Scientist: How does a small helical binder grip a site where hydrophobic patches lie among lysines and arginines? The target is an FMN-binding domain-containing protein from a Marinimicrobia bacterium.

Target sequence: MIMATSLCASSIKTDAEREIKNQFGDGVSIQFQKISISKELRREISSKTKQRFYRNEVYLWRISNGEKVKGYAILDNVKGKSLPITFLVIFDNNGKVLYSTVIKYREPYGGEIAHPNWNKQFIGYTIDSSFIVGKDIDGISGATISVHSMTRGIHKLSYLIQALKDK

Starting minibinder: QQPDENLSEEEQFERWDKFIMRMFKAFQAMYKAIKAGEPLPEFELGEFEQNYSSEDFEEDFQDYIEEEEEEEQ

Computed backbone of the complex, before any changes:
């Protein structure tokens, strides 16, 4: 009989890295770091995207094959109805969205925003794309707050990766 | 509290996740008290991460309040 009890339960880090490897393959190198974001940069990006930063830090993965940078991923939080949504956005080396996904959802309702069918809408998006729910991004009945938060959150991280790449 | 560089990668993410949850639960409780005209509840945010100040907390709470009020509109 199976006697396992929470010995190696899935973690946020493990789940994020699994999603990254799904996009780039198992043969890539992934190096993560915690990035502090200056107050000035946070204010600038929040003004452009209408999305606030909760905390002054994000986790960033740099994905490479040998010396070639293949892309980046950023893990962040946005406010759901009352509790945070932890999500990951995966970018190519130019800052174009390759995939977005929910890593941890903590509300009893609205979890449909974790579904791949909703998240695939952002594939190919850049900072110049339209992040407007009801225009280019489908809403989800019963998850209005989470849909807007996720949409603005992905836009925010698209701006953030441009700022981080230029350093 | 120990600096992040002394923690394993898994411990860093676990600390980050627990902090985010404590922060938002505190914000939710504080917002409810404000809306009810009641004193702010005791909160146990004590030993947060080394680079997160009480000023940072107050700013994030203001952002939380603004998002709550936008949702009420």
């Amino acid at each position: 009989m199976i006697m396992a009890t929470s010995l190696c339960a899935s973690s946020i880090k493990t789940d994020a890295e699994r999603e990254i490897k799904n996009q780039f393959g198992d043969g890539v190198s992934i190096q993560f770091q915690k990035i502090s974001i200056s107050k000035e940069l946070r204010r600038e990006i929040s003004s452009k995207t209408k999305q606030r930063f909760y905390r002054n830090e994000v986790y960033l993965w740099r994905i490479s094959n040998g010396e070639k940078v293949k892309g980046y991923a950023i893990l962040d939080n946005v406010k759901g109805k009352s509790l945070p949504i932890t999500f990951l956005v995966i970018f190519d080396n130019n800052g174009k969205v390759l995939y977005s996904t929910v890593i941890k959802y903590r509300e009893p309702y609205g979890g449909e925003i974790a579904h791949p069918n909703w998240n695939k809408q952002f594939i190919g998006y850049t900072i110049d794309s339209s992040f407007i729910v009801g225009k280019d991004i489908d809403g989800i009945s019963g998850a209005t707050i989470s849909v807007h938060s996720m949409t603005r959150g992905i836009h925010k991280l698209s701006y953030l990766i441009q700022a981080l790449k230029d350093k | 509290q120990q600096p992040d560089e002394n923690l394993s990668e898994e411990e860093q993410f676990e600390r980050w996740d627990k902090f985010i949850m404590r922060m938002f639960k505190a914000f939710q409780a504080m917002y409810k008290a404000i809306k009810a005209g009641e004193p702010l509840p005791e909160f146990e945010l004590g030993e947060f991460e080394q680079n997160y100040s009480s000023e940072d907390f107050e700013e994030d709470f203001q952002d939380y309040i603004e998002e709550e009020e936008e949702e009420e509109q």

Colleague: It has to cover those patches while leaving the charges paired or in water. Binder helix 1 supplies mostly hydrophobic contacts, and helix 2 mostly acidic ones. All the structures and binding outcomes here are computer predictions rather than measurements.

Scientist: What happens with binder Phe13 to Asp and Phe19 to Trp, both in helix 1?

Colleague: Predicted affinity falls sharply, leaving no reliable pose. Phe13 normally sits among target Ile12, Phe32, Tyr59, Trp61 and Leu75, while Phe19 rests on target Arg55. Burying a carboxylate in that hydrophobic patch is probably costly, though either substitution could contribute.

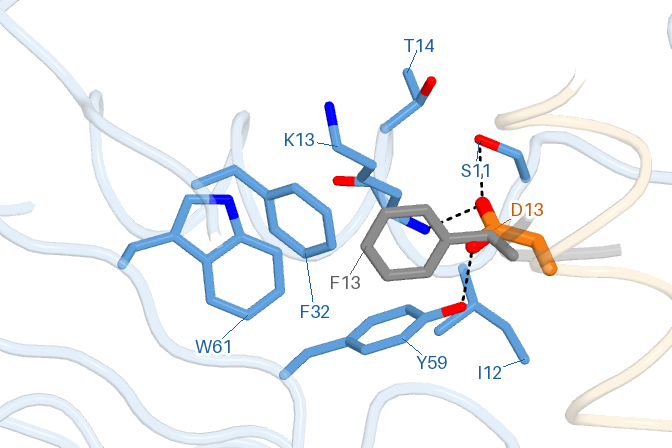
Binder Phe13 (gray) to Asp (orange), with target Ile12, Phe32, Tyr59 and Trp61 in blue. Throughout, dashed lines are the polar contacts of just the one model drawn; some don't hold up in repeat predictions, and the text doesn't count them.

Scientist: And Phe27 to Val in helix 1, with Tyr52 to Ser in the loop?

Colleague: The modelled interaction gets much weaker, with no dependable placement. Phe27 only grazes target Tyr54, whereas Tyr52 lies against target Arg55, so losing the loop's ring may matter more.

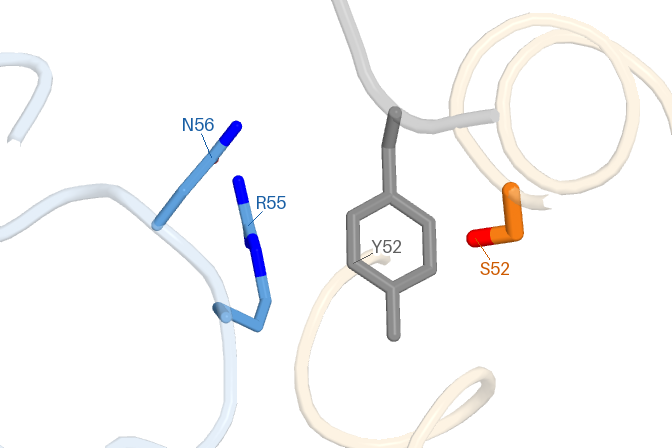
Tyr52 to Ser, overlaid on the earlier pose near target Arg55 and Asn56.

Scientist: Phe24 to Val in helix 1, with Glu71 to Phe in helix 2?

Colleague: That is predicted to be severely damaging, and no convincing complex forms. Phe24 spans target Tyr54, Lys79, Leu83 and Pro84, probably beyond valine's reach. Replacing Glu71 also removes a charge partner for target Lys79.

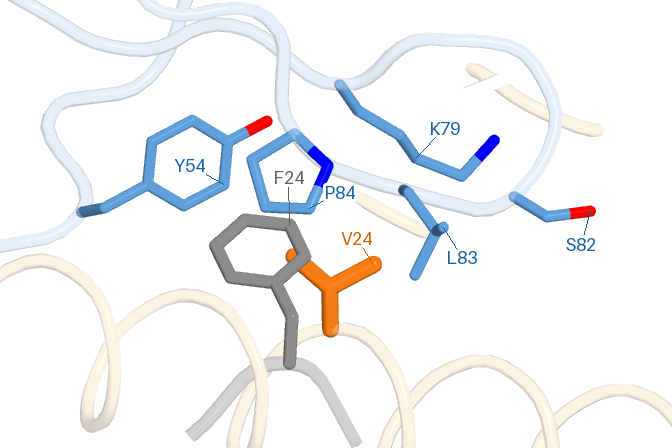
Phe24 to Val among target Tyr54, Lys79, Leu83 and Pro84.

Scientist: What about Lys25 to Pro in helix 1 and Asp63 to Tyr in helix 2?

Colleague: Predicted affinity decreases greatly. Tyr63 still touches target Arg52, but loses aspartate's salt bridge to it and the contacts with target Tyr54. Lys25 hardly meets the target, yet proline there could distort the helix.

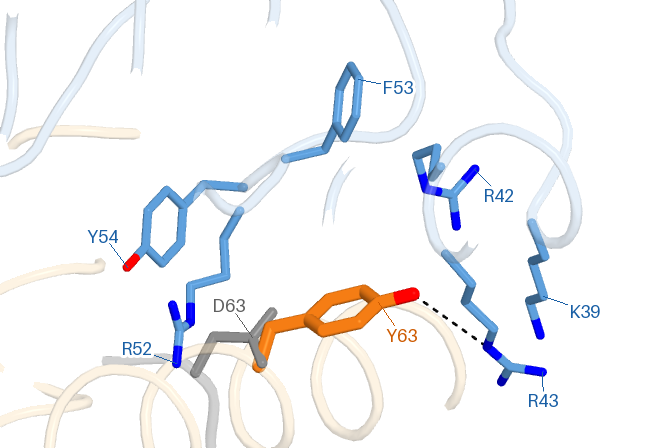
Asp63 to Tyr near target Arg52, Phe53 and Tyr54.

Scientist: Phe13 to Pro, plus Glu67 to Arg in helix 2?

Colleague: The modelled interaction is far weaker and the pose uncertain. Proline removes a well-surrounded ring and may bend helix 1. Arginine brings positive charge to where Glu67 meets target Arg52 and Lys79, suggesting repulsion.

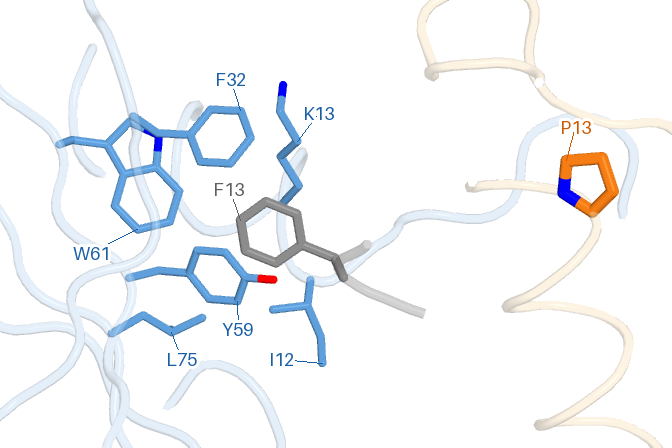
Phe13 to Pro, overlaid on the earlier pose near target Phe32, Tyr59 and Trp61.

Scientist: How about Phe24 to Ala, with Glu59 to Phe in helix 2?

Colleague: Predicted affinity falls steeply, without a trustworthy pose. Alanine presumably leaves the ring's space empty, and Phe59 cannot replace glutamate's salt bridge to target Lys39.

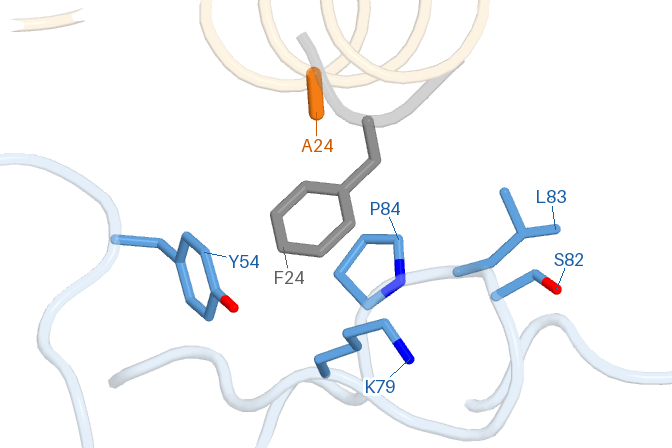
Phe24 to Ala, overlaid on the earlier pose near target Tyr54 and Pro84.

Scientist: Asp60 to Glu and Glu67 to Asp, both in helix 2?

Colleague: This design is predicted to be damaging. Glu60 stays against target Tyr54, but Asp67 reaches only target Lys79, losing Arg52 and the hydrogen bond to Tyr54. Charge is unchanged, so length seems to matter.

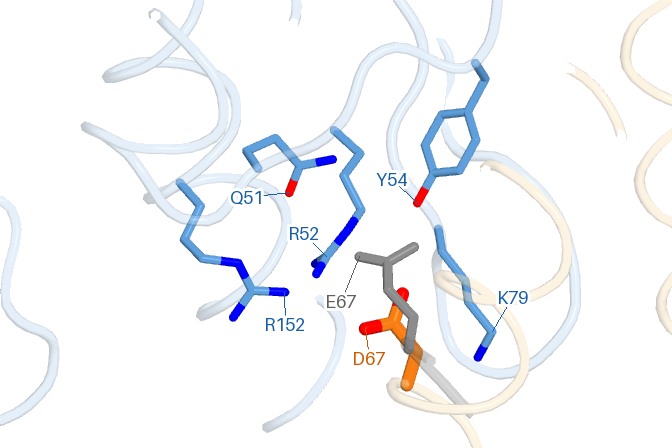
Glu67 to Asp near target Arg52, Tyr54 and Lys79.

Scientist: Tyr52 to Leu with Glu71 to Ile?

Colleague: Predicted affinity decreases. Leu52 contacts target Arg55 and now Asn56. Ile71 stays against target Ile145 but cannot pair with target Lys79, and binder Glu70 loses its salt bridge to target Arg52. The lost charge pairs may outweigh the new packing.

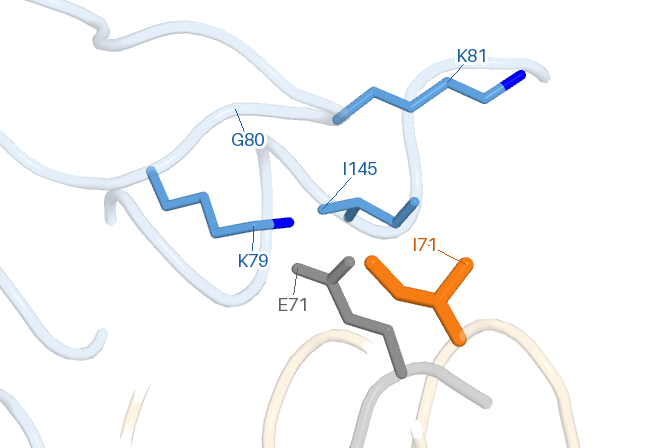
Glu71 to Ile beside target Lys79 and Ile145.

Scientist: And Phe24 to Gln, with Tyr64 to Phe in helix 2?

Colleague: The modelled interaction gets weaker. Gln24 keeps much of the ring's packing and hydrogen-bonds to the target backbone at Gly80 and Ser82, perhaps partly compensating. However, both substituted positions lose contact with target Tyr54.

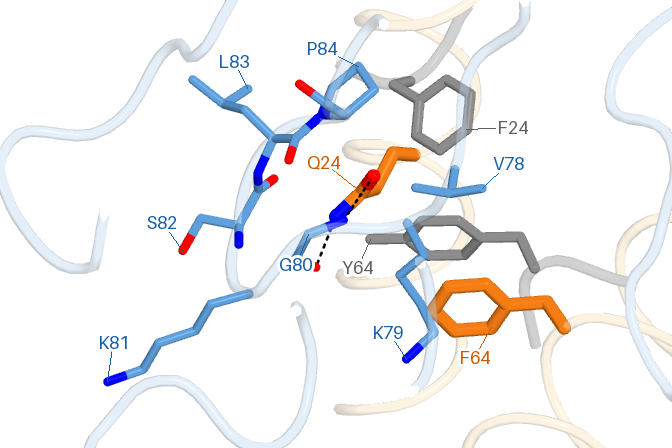
Phe24 to Gln and Tyr64 to Phe near target Lys79, Gly80 and Ser82.

Scientist: Phe24 to Leu, with Glu68 to Pro in helix 2?

Colleague: Predicted affinity falls a long way, and no clear pose emerges. Leucine is hydrophobic but lacks the flat ring. Proline removes Glu68's salt bridge to target Lys79 and may disrupt the helix, so leucine's share is unclear.

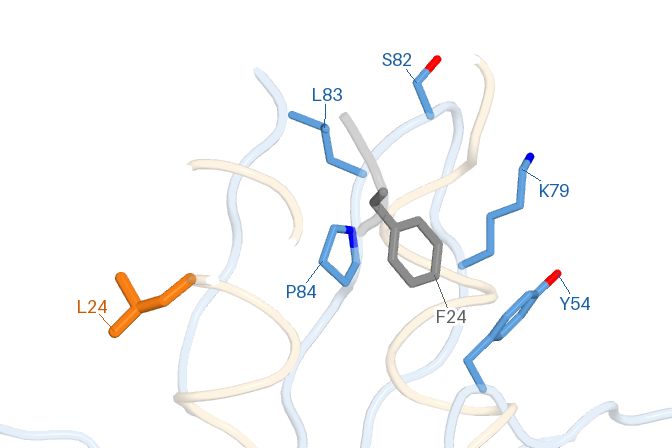
Phe24 to Leu, overlaid on the earlier pose near target Tyr54 and Leu83.

Scientist: Phe24 to Arg with Glu71 to Trp?

Colleague: The pair is predicted to be highly damaging, with no credible placement. It puts positive charge near target Lys79 while removing one of that lysine's acidic partners, a likely electrostatic penalty. The starting sequence remains the working design.

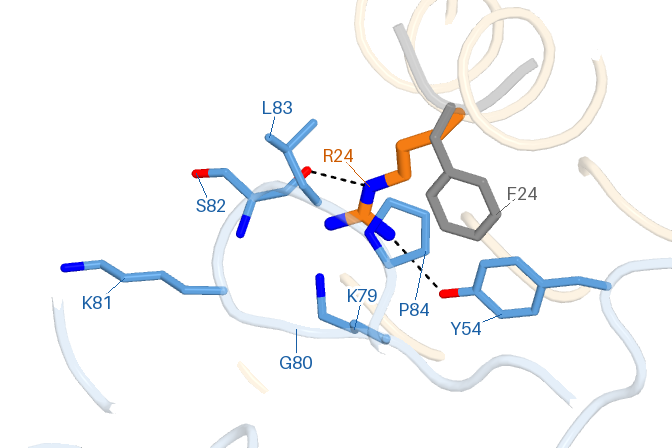
Phe24 to Arg near target Tyr54, Lys79 and Lys81.

Scientist: What of Asn6 to Leu in the opening loop and Met21 to Val in helix 1?

Colleague: Predicted affinity rises, and both substitutions enter the working design. Position 6 has no stable target contact before or after. Val21 keeps methionine's contact with target Arg106 but loses Pro84, while binder Gln28 gains a hydrogen bond to target Ser82. These small changes don't clearly explain the gain.

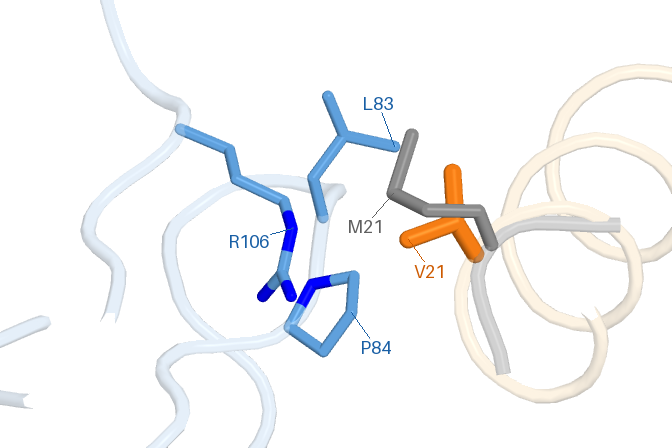
Met21 to Val near target Leu83, Pro84 and Arg106.

Scientist: From there, Asp17 to Gln and Gln28 to Thr, both in helix 1?

Colleague: The modelled interaction becomes far weaker, leaving the pose unresolved. Neutral glutamine cannot reproduce Asp17's salt bridges to target Lys104 and Arg106, and the shorter Thr28 may not reach target Ser82.

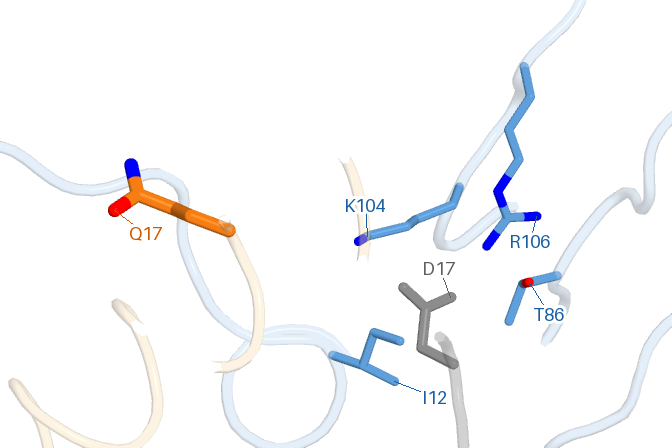
Asp17 to Gln, overlaid on the earlier pose near target Lys104 and Arg106.

Scientist: Tyr52 to Phe with Glu59 to Tyr?

Colleague: Predicted affinity falls. Position 52 only brushes the target with either ring. Tyr59 trades the salt bridge to target Lys39 for packing and a backbone hydrogen bond at target Lys50. The binder shifts, and its Trp16 and Ile20 lose some packing, which may explain the decline.

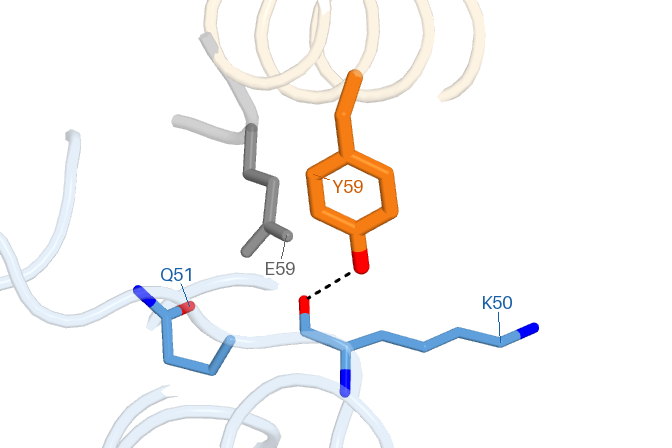
Glu59 to Tyr near target Lys50 and Gln51, with the old binder overlaid on the new pose.

Scientist: Asp60 to Asn with Asp63 to His?

Colleague: This is predicted to be advantageous, so both join the working design. Asp60 simply rests on target Tyr54, whereas Asn60 adds hydrogen bonds to target Arg52 and the backbone of Phe53 and Tyr54. His63 keeps contact with target Arg52 and adds Gln51 and Tyr54. Unlike aspartate, both side chains can donate hydrogen bonds, which may suit this loop's exposed backbone, though neither can be credited alone.

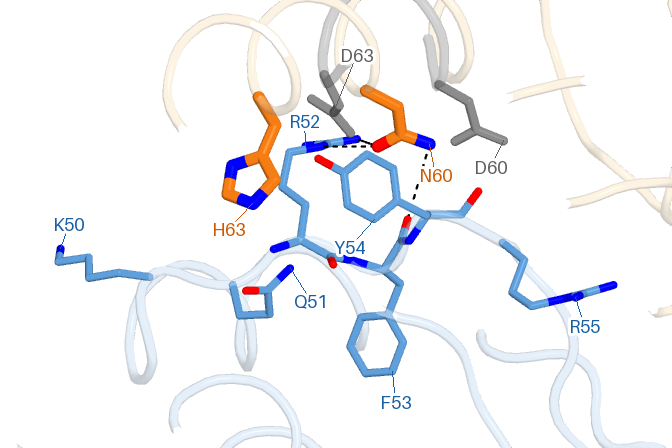
Asp60 to Asn and Asp63 to His along target Gln51, Arg52, Phe53 and Tyr54.

Scientist: How about Phe27 to Met, with Asn51 to Asp in the loop?

Colleague: They are predicted to be tolerated, with essentially no change, and the working design stays as it is. Met27 touches target Tyr54 as the ring does. Position 51 bonds to target Asn56 through its own backbone, which probably makes the side chain less important.

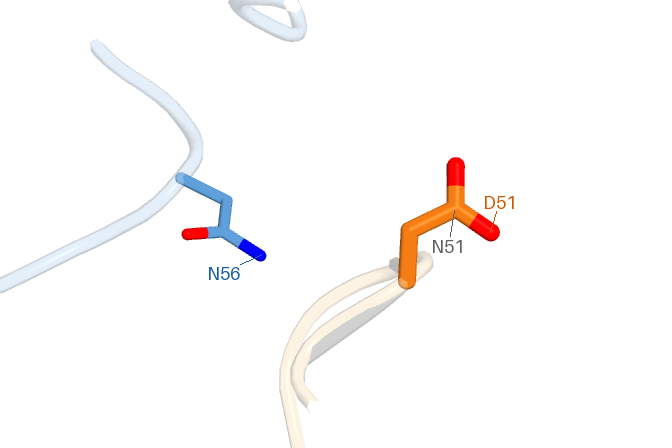
Asn51 to Asp beside target Asn56.

Scientist: Glu9 to Leu and Trp16 to Ile, both in helix 1?

Colleague: Predicted affinity decreases. Leu9 still lies against target Lys13 and Phe32 but gives up the salt bridge to Lys13. Ile16 retains target Arg55 and Tyr59, yet loses Leu75, Asp76 and the hydrogen bonds to Arg55 and Glu57. Either set of losses could be responsible.

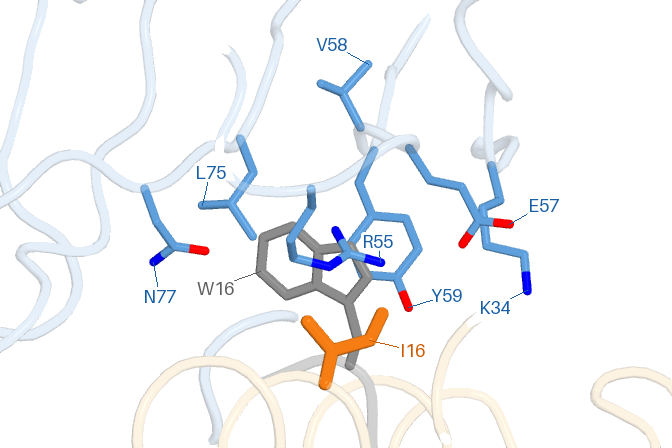
Trp16 to Ile near target Arg55, Glu57, Tyr59 and Leu75.

Scientist: Which design comes out best overall?

Colleague: The one carrying Asn6 to Leu, Met21 to Val, Asp60 to Asn and Asp63 to His. Its predicted affinity is far above the starting design's, and its interface is modelled with confidence.

Its sequence: QQPDELLSEEEQFERWDKFIVRMFKAFQAMYKAIKAGEPLPEFELGEFEQNYSSEDFEENFQHYIEEEEEEEQ

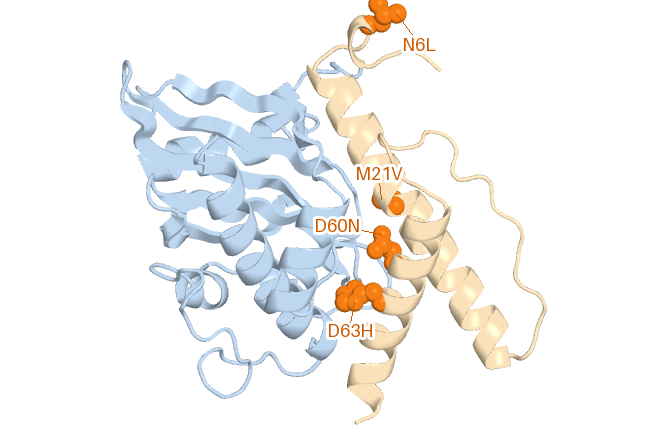
The final complex, with the target pale blue, the binder pale orange and substituted side chains as orange spheres.

Scientist: So what does this target want from a binder?

Colleague: The predictions favor an aromatic face on binder helix 1: Phe13 in the patch around target Phe32 and Trp61, Trp16 against target Tyr59 and Leu75, and Phe24 between target Tyr54 and Pro84. Around it they favor acids that reach the target's basic residues, with binder Glu9 at target Lys13, Asp17 at target Arg106, and Glu67 and Glu68 at target Lys79. Along the target loop from Gln51 to Tyr54, however, they favor the hydrogen-bond donors Asn60 and His63 over a pair of aspartates.

Because the substitutions come in pairs, each rule for a single position is an inference. With that caution, the predictions argue against replacing the core aromatics with smaller or charged side chains, shortening or neutralizing the acids just named, and putting proline in either helix.